Q: A methionine sits on a strand of the target, eukaryotic translation initiation factor 4C, with a phenylalanine in the loop just beyond it. How does the starting design, a 63-residue minibinder, meet this surface?

Target sequence: KPSGKGGKNRRRGKNENESEKRELVFKEDGQEYAQVIKMLGNGRLEAMCFDGVKRLCHIRGKLRKKVWINTSDIILVGLRDYQDNKADVILKYNADEARSLKAYGELPEHGEDHLSPGVQDQPG

Starting binder sequence: QRPSARELFRRFLRSYRELIRENRRAAARRRGRRGARRAAAERERLRELYRTHTAYYLRRIRQ

Predicted starting complex, target first:
């Protein structure tokens, strides 16, 4: 059992077994995928949305109590009609969900190599 | 109408330039070795963000 950090022991999981599978949520009109740039505190974060706009995002109190969001996490945000530089966090994707989004082509895969991503491809 | 992948890329470059400028300003307002370390770490994070989002737009441009 890896415990590279001595000291304070915490109980496993605050909400036990929150790994229950949920349906993958895709973006809809008025929503965008985003990557967290930095946490600002007080339920706010800055994110780079995949439509190219950096936005100040607000995390609803209900969601903030349920999930822990860190820098570089992939999230879904709801865009505002009249405040294009602001958004509201709808949910945070876990690692499996982000991987699924990549498999569906919604998010980029690793694409900066000497060779293009399809070089290793074989007829399937 | 939806903006083209090229327009999205242009938007991203503008946003990214602002992030770099903000990072430089924050570093200039901070002093000492600790401030320099924070600025360097944030710079590295911004480079990673650049690679991720650029890959997204270039893929869509290539189709």
């Amino acid at each position: 059992k890896p415990s590279g950090k001595g000291g304070k022991n915490r109980r496993r999981g605050k909400n036990e077994n929150e790994s229950e599978k949920r349906e993958l949520v895709f973006k809809e009109d008025g929503q965008e995928y985003a990557q967290v740039i930095k946490m600002l505190g007080n339920g706010r974060l800055e994110a780079m949305c995949f439509d190219g706009v950096k936005r100040l995002c607000h995390i609803r109190g209900k969601l903030r109590k349920k999930v822990w969001i860190n820098t570089s996490d992939i999230i879904l945000v709801g865009l505002r009609d009249y405040q294009d530089n602001k958004a509201d966090v709808i949910l945070k994707y876990n690692a499996d969900e982000a991987r699924s989004l990549k498999a569906y082509g919604e998010l980029p895969e690793h694409g900066e190599d000497h060779l293009s991503p399809g070089v290793q491809d074989q007829p399937g | 109408q939806r903006p083209s992948a090229r327009e999205l890329f242009r938007r991203f470059l503008r946003s990214y330039r602002e992030l770099i400028r903000e990072n430089r300003r924050a570093a200039a307002r901070r002093r000492g070795r600790r401030g320099a370390r924070r600025a360097a770490a944030e710079r590295e994070r911004l480079r990673e963000l650049y690679r991720t989002h650029t890959a997204y737009y270039l893929r869509r441009i290539r189709q």

A: Every structure and outcome here is computed, with no measurement behind it. The methionine is the target's M48, and the binder surrounds it with F12 and S15 from helix 1 and L49 and H53 from helix 2. The binder's H53 and Y56 rest on the phenylalanine, target F50. Each candidate carries substitutions in the binder and is compared with the best design so far.

Q: What does F12L+E22Q do?

A: It makes a far poorer predicted binder, with no reliable placement on the target. In helix 1, F12 lies against target M48, and E22 forms a salt bridge with target K54, though it also sits near the like-charged E46. Leucine removes the ring and glutamine the charge, and either loss could be responsible.

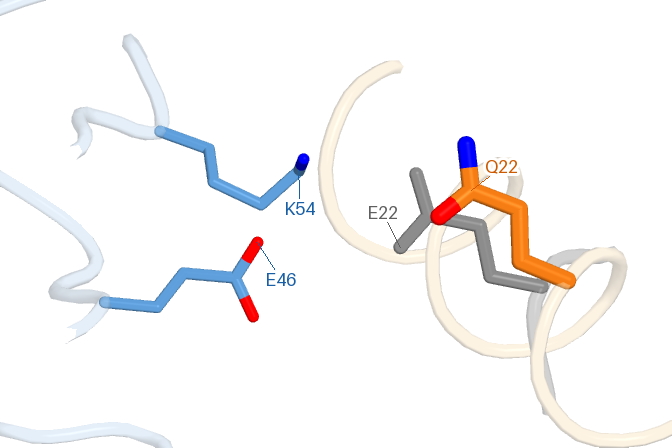
E22Q beside target E46 and K54, with the old side chain in gray, the new one in orange and target residues in blue. Each close-up shows one of several predicted models, with close polar atoms joined by dashes; a bond that most other predictions lack is treated as absent in the text.

Q: And F12S+E22D+Y56W?

A: The modelled interface deteriorates sharply, and the binder's position becomes uncertain. Serine offers target M48 little nonpolar surface, aspartate has less reach toward target K54, and tryptophan puts a larger ring where Y56 of helix 2 meets target F50 and P108. Their effects cannot be separated.

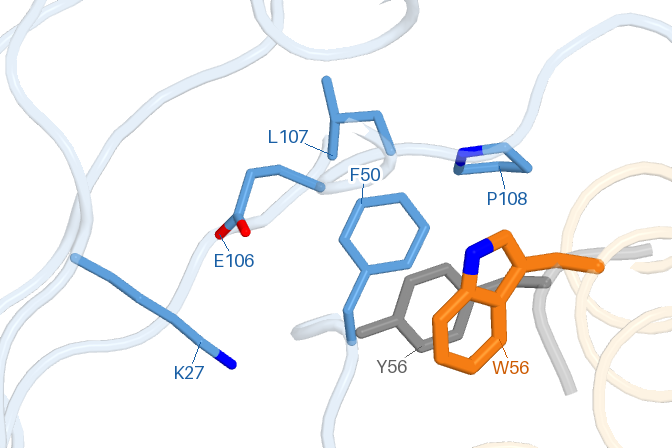
Y56W with target K27, F50, E106, L107 and P108.

Q: How does L19A+L49D fare?

A: This is a much poorer predicted binder, lacking a dependable pose. L19 in helix 1 leans on target I37 and K54, while L49 in helix 2 covers target M48. Alanine probably leaves a gap, and aspartate brings a charge to a greasy surface.

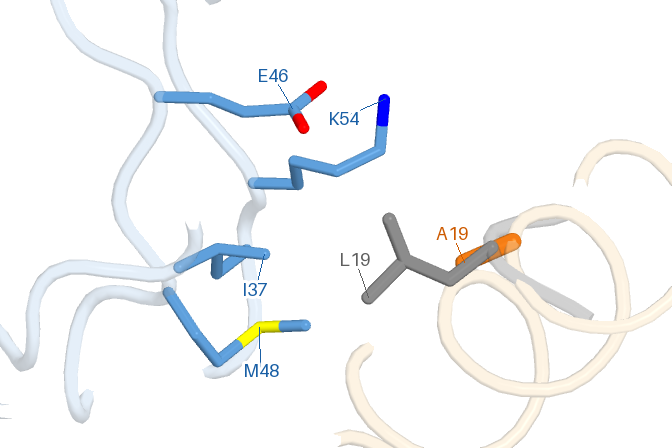
L19A with target I37, E46, M48 and K54.

Q: What about R59L alone?

A: The modelled interface deteriorates badly, and no clear docking arrangement remains. R59, near the end of helix 2, only grazes the target's G105, L107 and P108, so its contacts do not explain so large an effect. Leucine may be ill suited to a position at the rim.

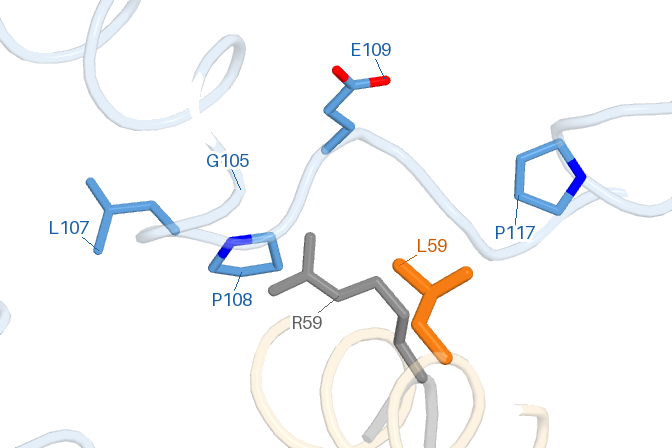
R59L near target G105, L107, P108 and E109.

Q: What happens with F12Y+R45L?

A: The candidate is a poorer predicted binder, though it still docks. Y12 lies on target M48 as the phenylalanine does. In helix 2, L45 trades the arginine's contact with target T71 for I37 and S72, and the binder's L49 now also meets target Q35. The added hydroxyl or the lost charge could be the cost, but the contacts do not say which.

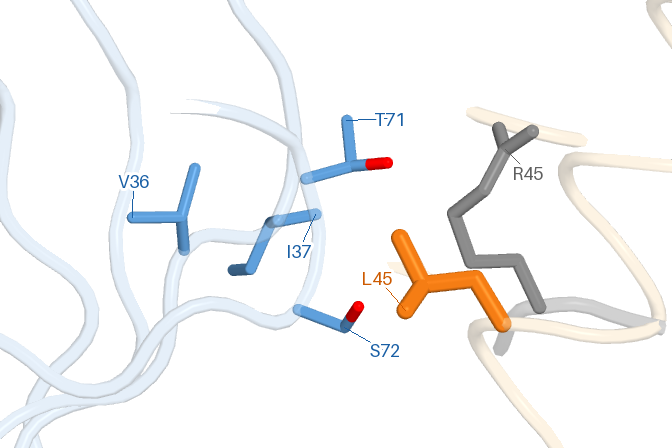
R45L with target V36, I37, T71 and S72.

Q: And Y56D?

A: A far poorer predicted binder results, with no settled pose. The tyrosine ring lies against target F50 and P108, both good partners for an aromatic side chain. Short, charged aspartate cannot cover them, which is the likely reason this single substitution costs so much.

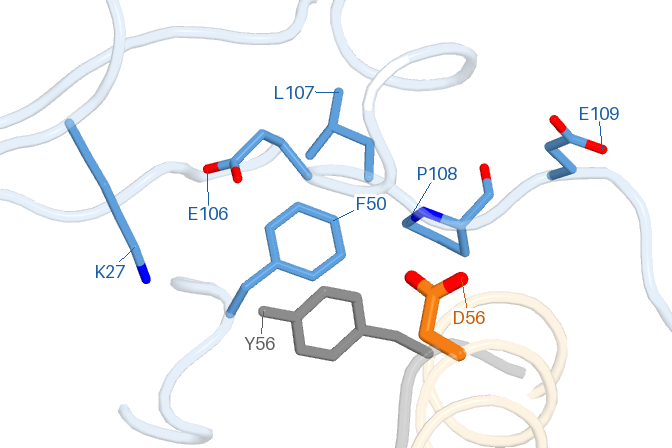
Y56D with target F50, P108 and neighboring residues.

Q: What does R59E do?

A: The modelled interface improves, and this becomes the best design so far. The arginine brushes the target's G105, L107 and P108, whereas the glutamate has no persistent contact, so no new interaction accounts for the gain. Given the leucine result, this position may prefer a polar residue, and an acid may also temper the binder's heavy positive charge.

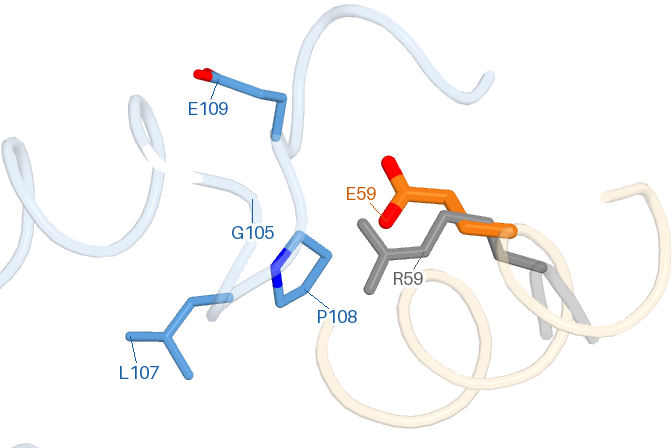
R59E near target G105, L107, P108 and E109.

Q: With E59 in place, how does R2P+T52I compare?

A: It is a much poorer predicted binder whose placement is unreliable. R2, in the opening loop, has no lasting target contact in the best design so far. T52 in helix 2 touches target F50 and H110 and hydrogen-bonds to the latter. Isoleucine cannot make that bond, although the proline cannot be ruled out as a cause.

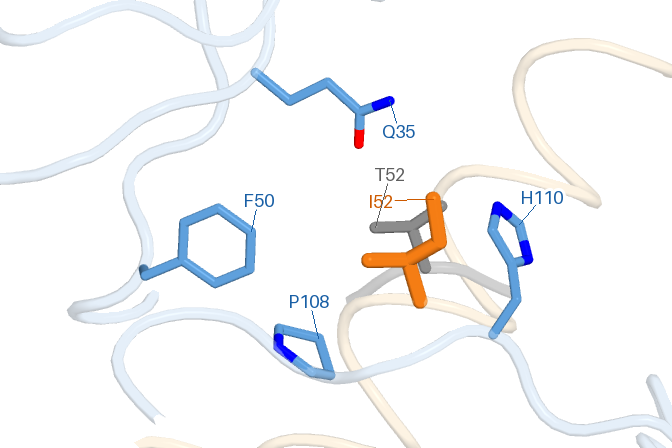
T52I with target Q35, F50, P108 and H110.

Q: What about F12V?

A: The modelled interface deteriorates severely, leaving no trustworthy pose. This substitution isolates position 12, where the ring lies on target M48. Valine is nonpolar too, but it is shorter and less comfortable in a helix, so hydrophobicity alone appears insufficient.

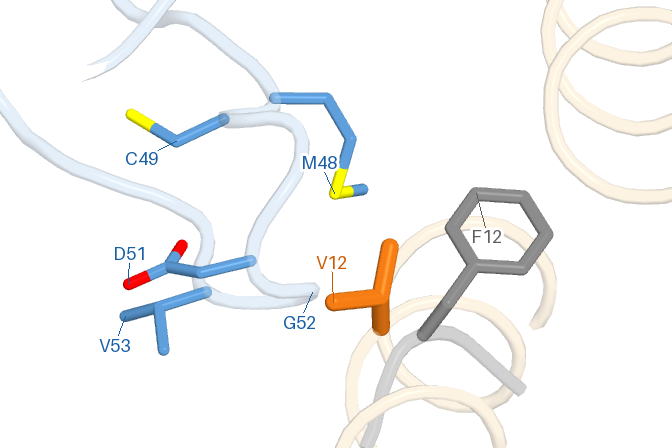
F12V with target M48, C49, D51, G52 and V53.

Q: And L8H+L49E+R51L?

A: Together they give a far poorer predicted binder that finds no definite position. L8 in helix 1 rests on target D51, L49 covers target M48, and the binder's R51 in helix 2 has no regular partner. An acid at 49 is a plausible culprit, as with L49D, but neither comes alone.

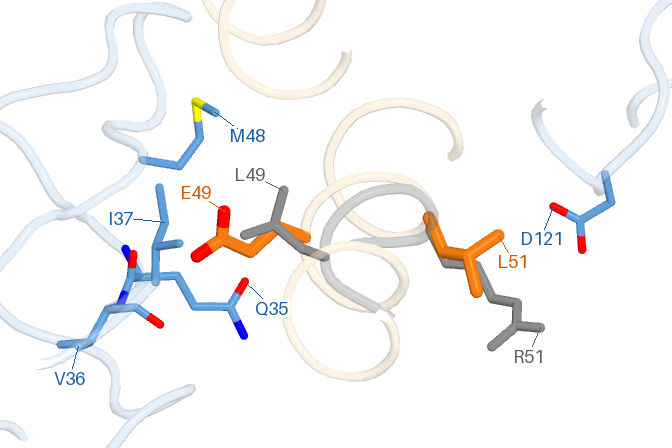
L49E and R51L with target Q35, V36, I37, M48 and D121.

Q: How does R11A+Y56E+L58E turn out?

A: Again the modelled interface deteriorates greatly, and the pose is uncertain. Alanine shortens R11 of helix 1, which lies over target G52, while L58 of helix 2 has no stable contact to lose. Y56E replaces the ring on target F50 and P108 with an acid, which, judging from Y56D, may be enough by itself.

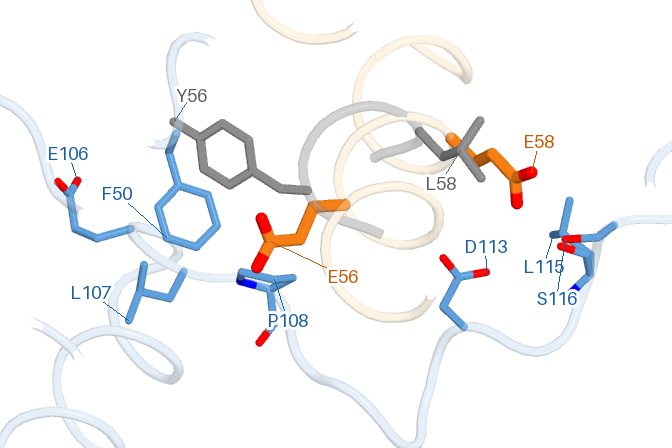
Y56E and L58E with target F50, L107, P108 and nearby residues.

Q: What comes of R24P+T52L?

A: This is a better predicted binder, and both substitutions carry forward. Position 24 in helix 1 stays clear of the target with either residue. L52 gives up the threonine's hydrogen bond to target H110, keeps F50 and reaches P108. Leucine suits a helix better than isoleucine and may fit this nonpolar patch better, though the pair shares the credit.

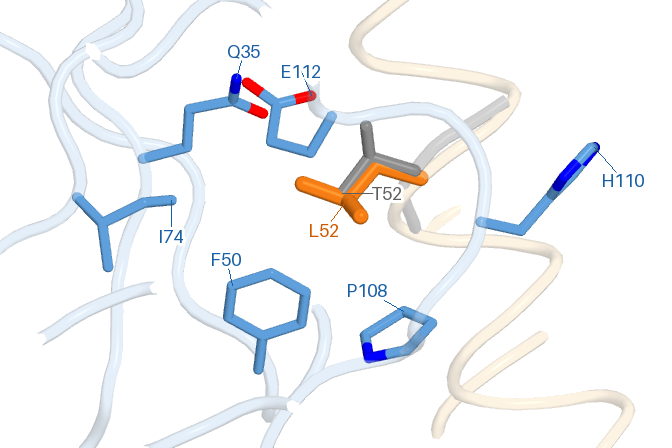
T52L with target F50, P108, H110 and their neighbors.

Q: And changing that proline, with P24E?

A: The modelled interface improves, making this the best design so far. Neither residue holds a target contact, but the binder's L19 now also touches target M48. Proline disrupts helical hydrogen bonding, so glutamate may help indirectly by steadying helix 1.

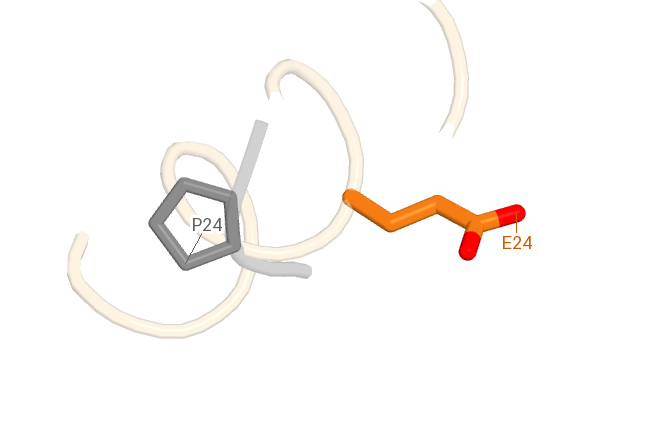
P24E, with no target residue close enough to be drawn.

Q: What does L19F+R51Y+L52V do?

A: It yields a much poorer predicted binder with no convincing pose. Phenylalanine may crowd the space L19 fills among target I37, M48 and K54, and valine may fall short of target F50 and P108, which L52 reaches. Tyrosine replaces an arginine that only skims target D113. No single cause can be assigned.

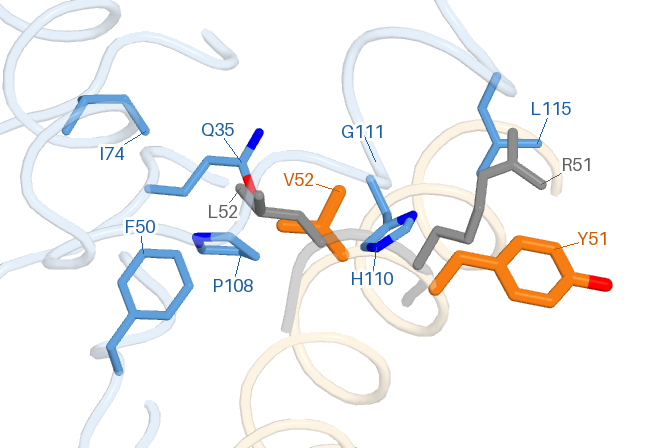
L52V and R51Y with target F50, P108, H110, G111 and surrounding residues.

Q: What about N23H?

A: The modelled interface is essentially unchanged, and N23 stays. Neither asparagine nor histidine engages the target from this spot in helix 1, which fits the lack of effect.

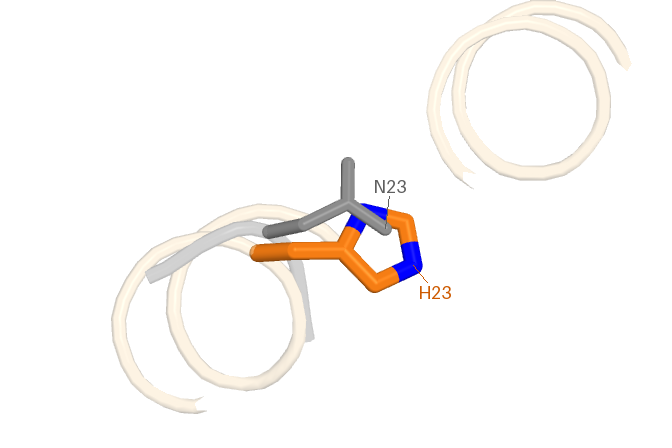
N23H, with no target residue near enough to appear.

Q: How does L8K+S15A+Y57H fare?

A: It is a better predicted binder, and all three substitutions are kept. K8 lies against target D51 as the leucine does, now with a complementary charge. A15 stays on target M48 but lacks the serine's hydrogen bond to the backbone of target G52. H57 in helix 2 only brushes target F50, D51 and G52, giving up the tyrosine's bonds to the F50 and G52 backbone.

Elsewhere, the binder's Y56 gains target L107, and L19 loses M48. Charge matching and alanine's preference for helices may outweigh the lost bonds, but no substitution can be credited individually.

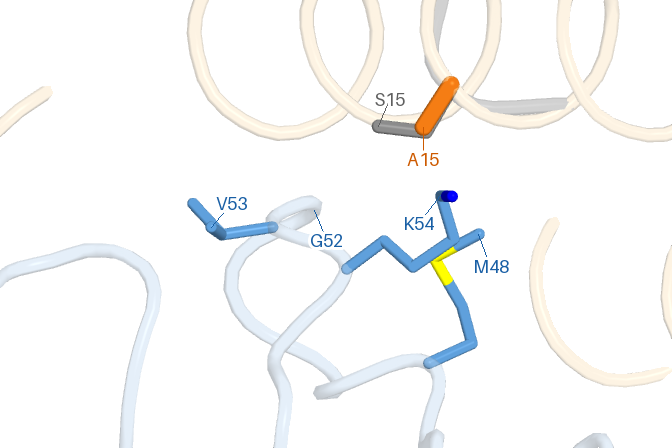
S15A with target M48, G52, V53 and K54.

Q: And R2P+R34E?

A: The candidate is neither a better nor a poorer predicted binder, and it is not adopted. Position 2 in the loop and position 34 in helix 2 have no lasting contacts before or after. The binder's Y50 picks up target L115 and its R51 meets target G111, without evident benefit. Since proline is tolerated here, T52I looks the likelier cause of the earlier R2P+T52I result.

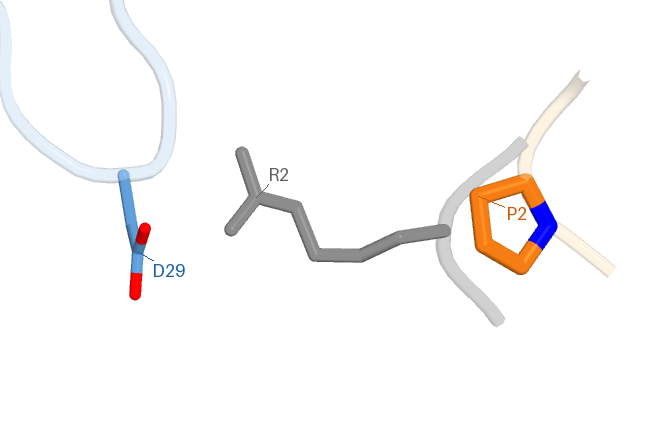
R2P near target D29.

Q: What does R45E do?

A: The modelled interface holds about level, so R45 remains. The arginine only grazes target I37, T71 and S72, and the glutamate lightly touches T71 and S72. Charge seems to matter little at this peripheral position.

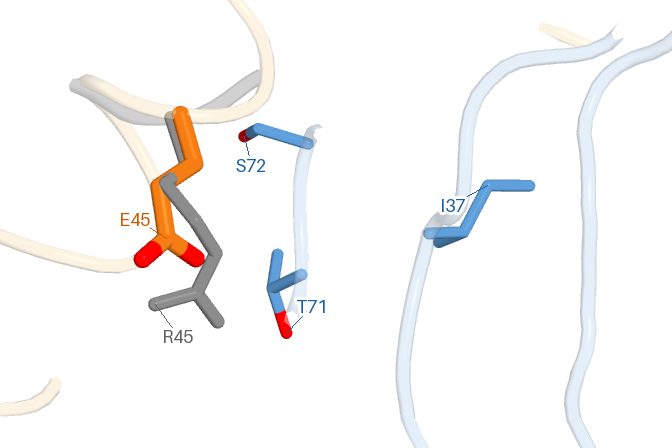
R45E with target I37, T71 and S72.

Q: Which design is best overall?

A: The one that combines L8K+S15A+R24E+T52L+Y57H+R59E. It is a far better predicted binder than the start, and its interface is modelled with confidence. In this complex the binder's A55 and E59 also rest on target P108, and its R60 hydrogen-bonds to the backbone of target G105 and E106.

Final binder sequence: QRPSAREKFRRFLRAYRELIRENERAAARRRGRRGARRAAAERERLRELYRLHTAYHLERIRQ

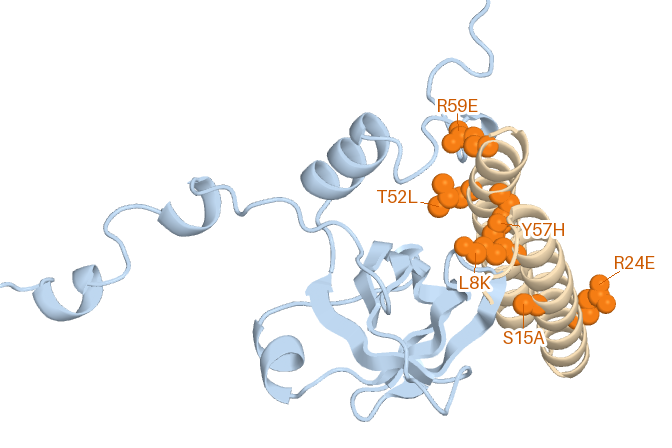
The whole final complex, with the target in pale blue, the binder in pale orange and side chains that differ from the start as orange spheres.

Q: So what does this target want from a binder?

A: The predictions favor closely fitted, largely nonpolar cover for two neighboring patches. Target M48 takes the binder's F12, A15 and L49, and target F50 and P108 take L52 and Y56. The binder's H53 spans M48 and F50 and hydrogen-bonds to target Q35. The evidence is clearest for phenylalanine at 12 and tyrosine at 56, where single substitutions are very costly.

Around that core, the favored design has L19 against target I37 and K54, E22 paired with target K54, K8 beside target D51 and R11 over target G52, though these are only varied in combinations. Glutamate is preferred to arginine or leucine at 59, and to proline at 24. Positions 23 and 45 tolerate the polar replacements tried.

The predictions argue against shrinking the side chain at 12, placing an acid at 56 or putting leucine at 59. Less certainly, they also disfavor acids at 49, isoleucine or valine at 52, and changing the size of the leucine at 19.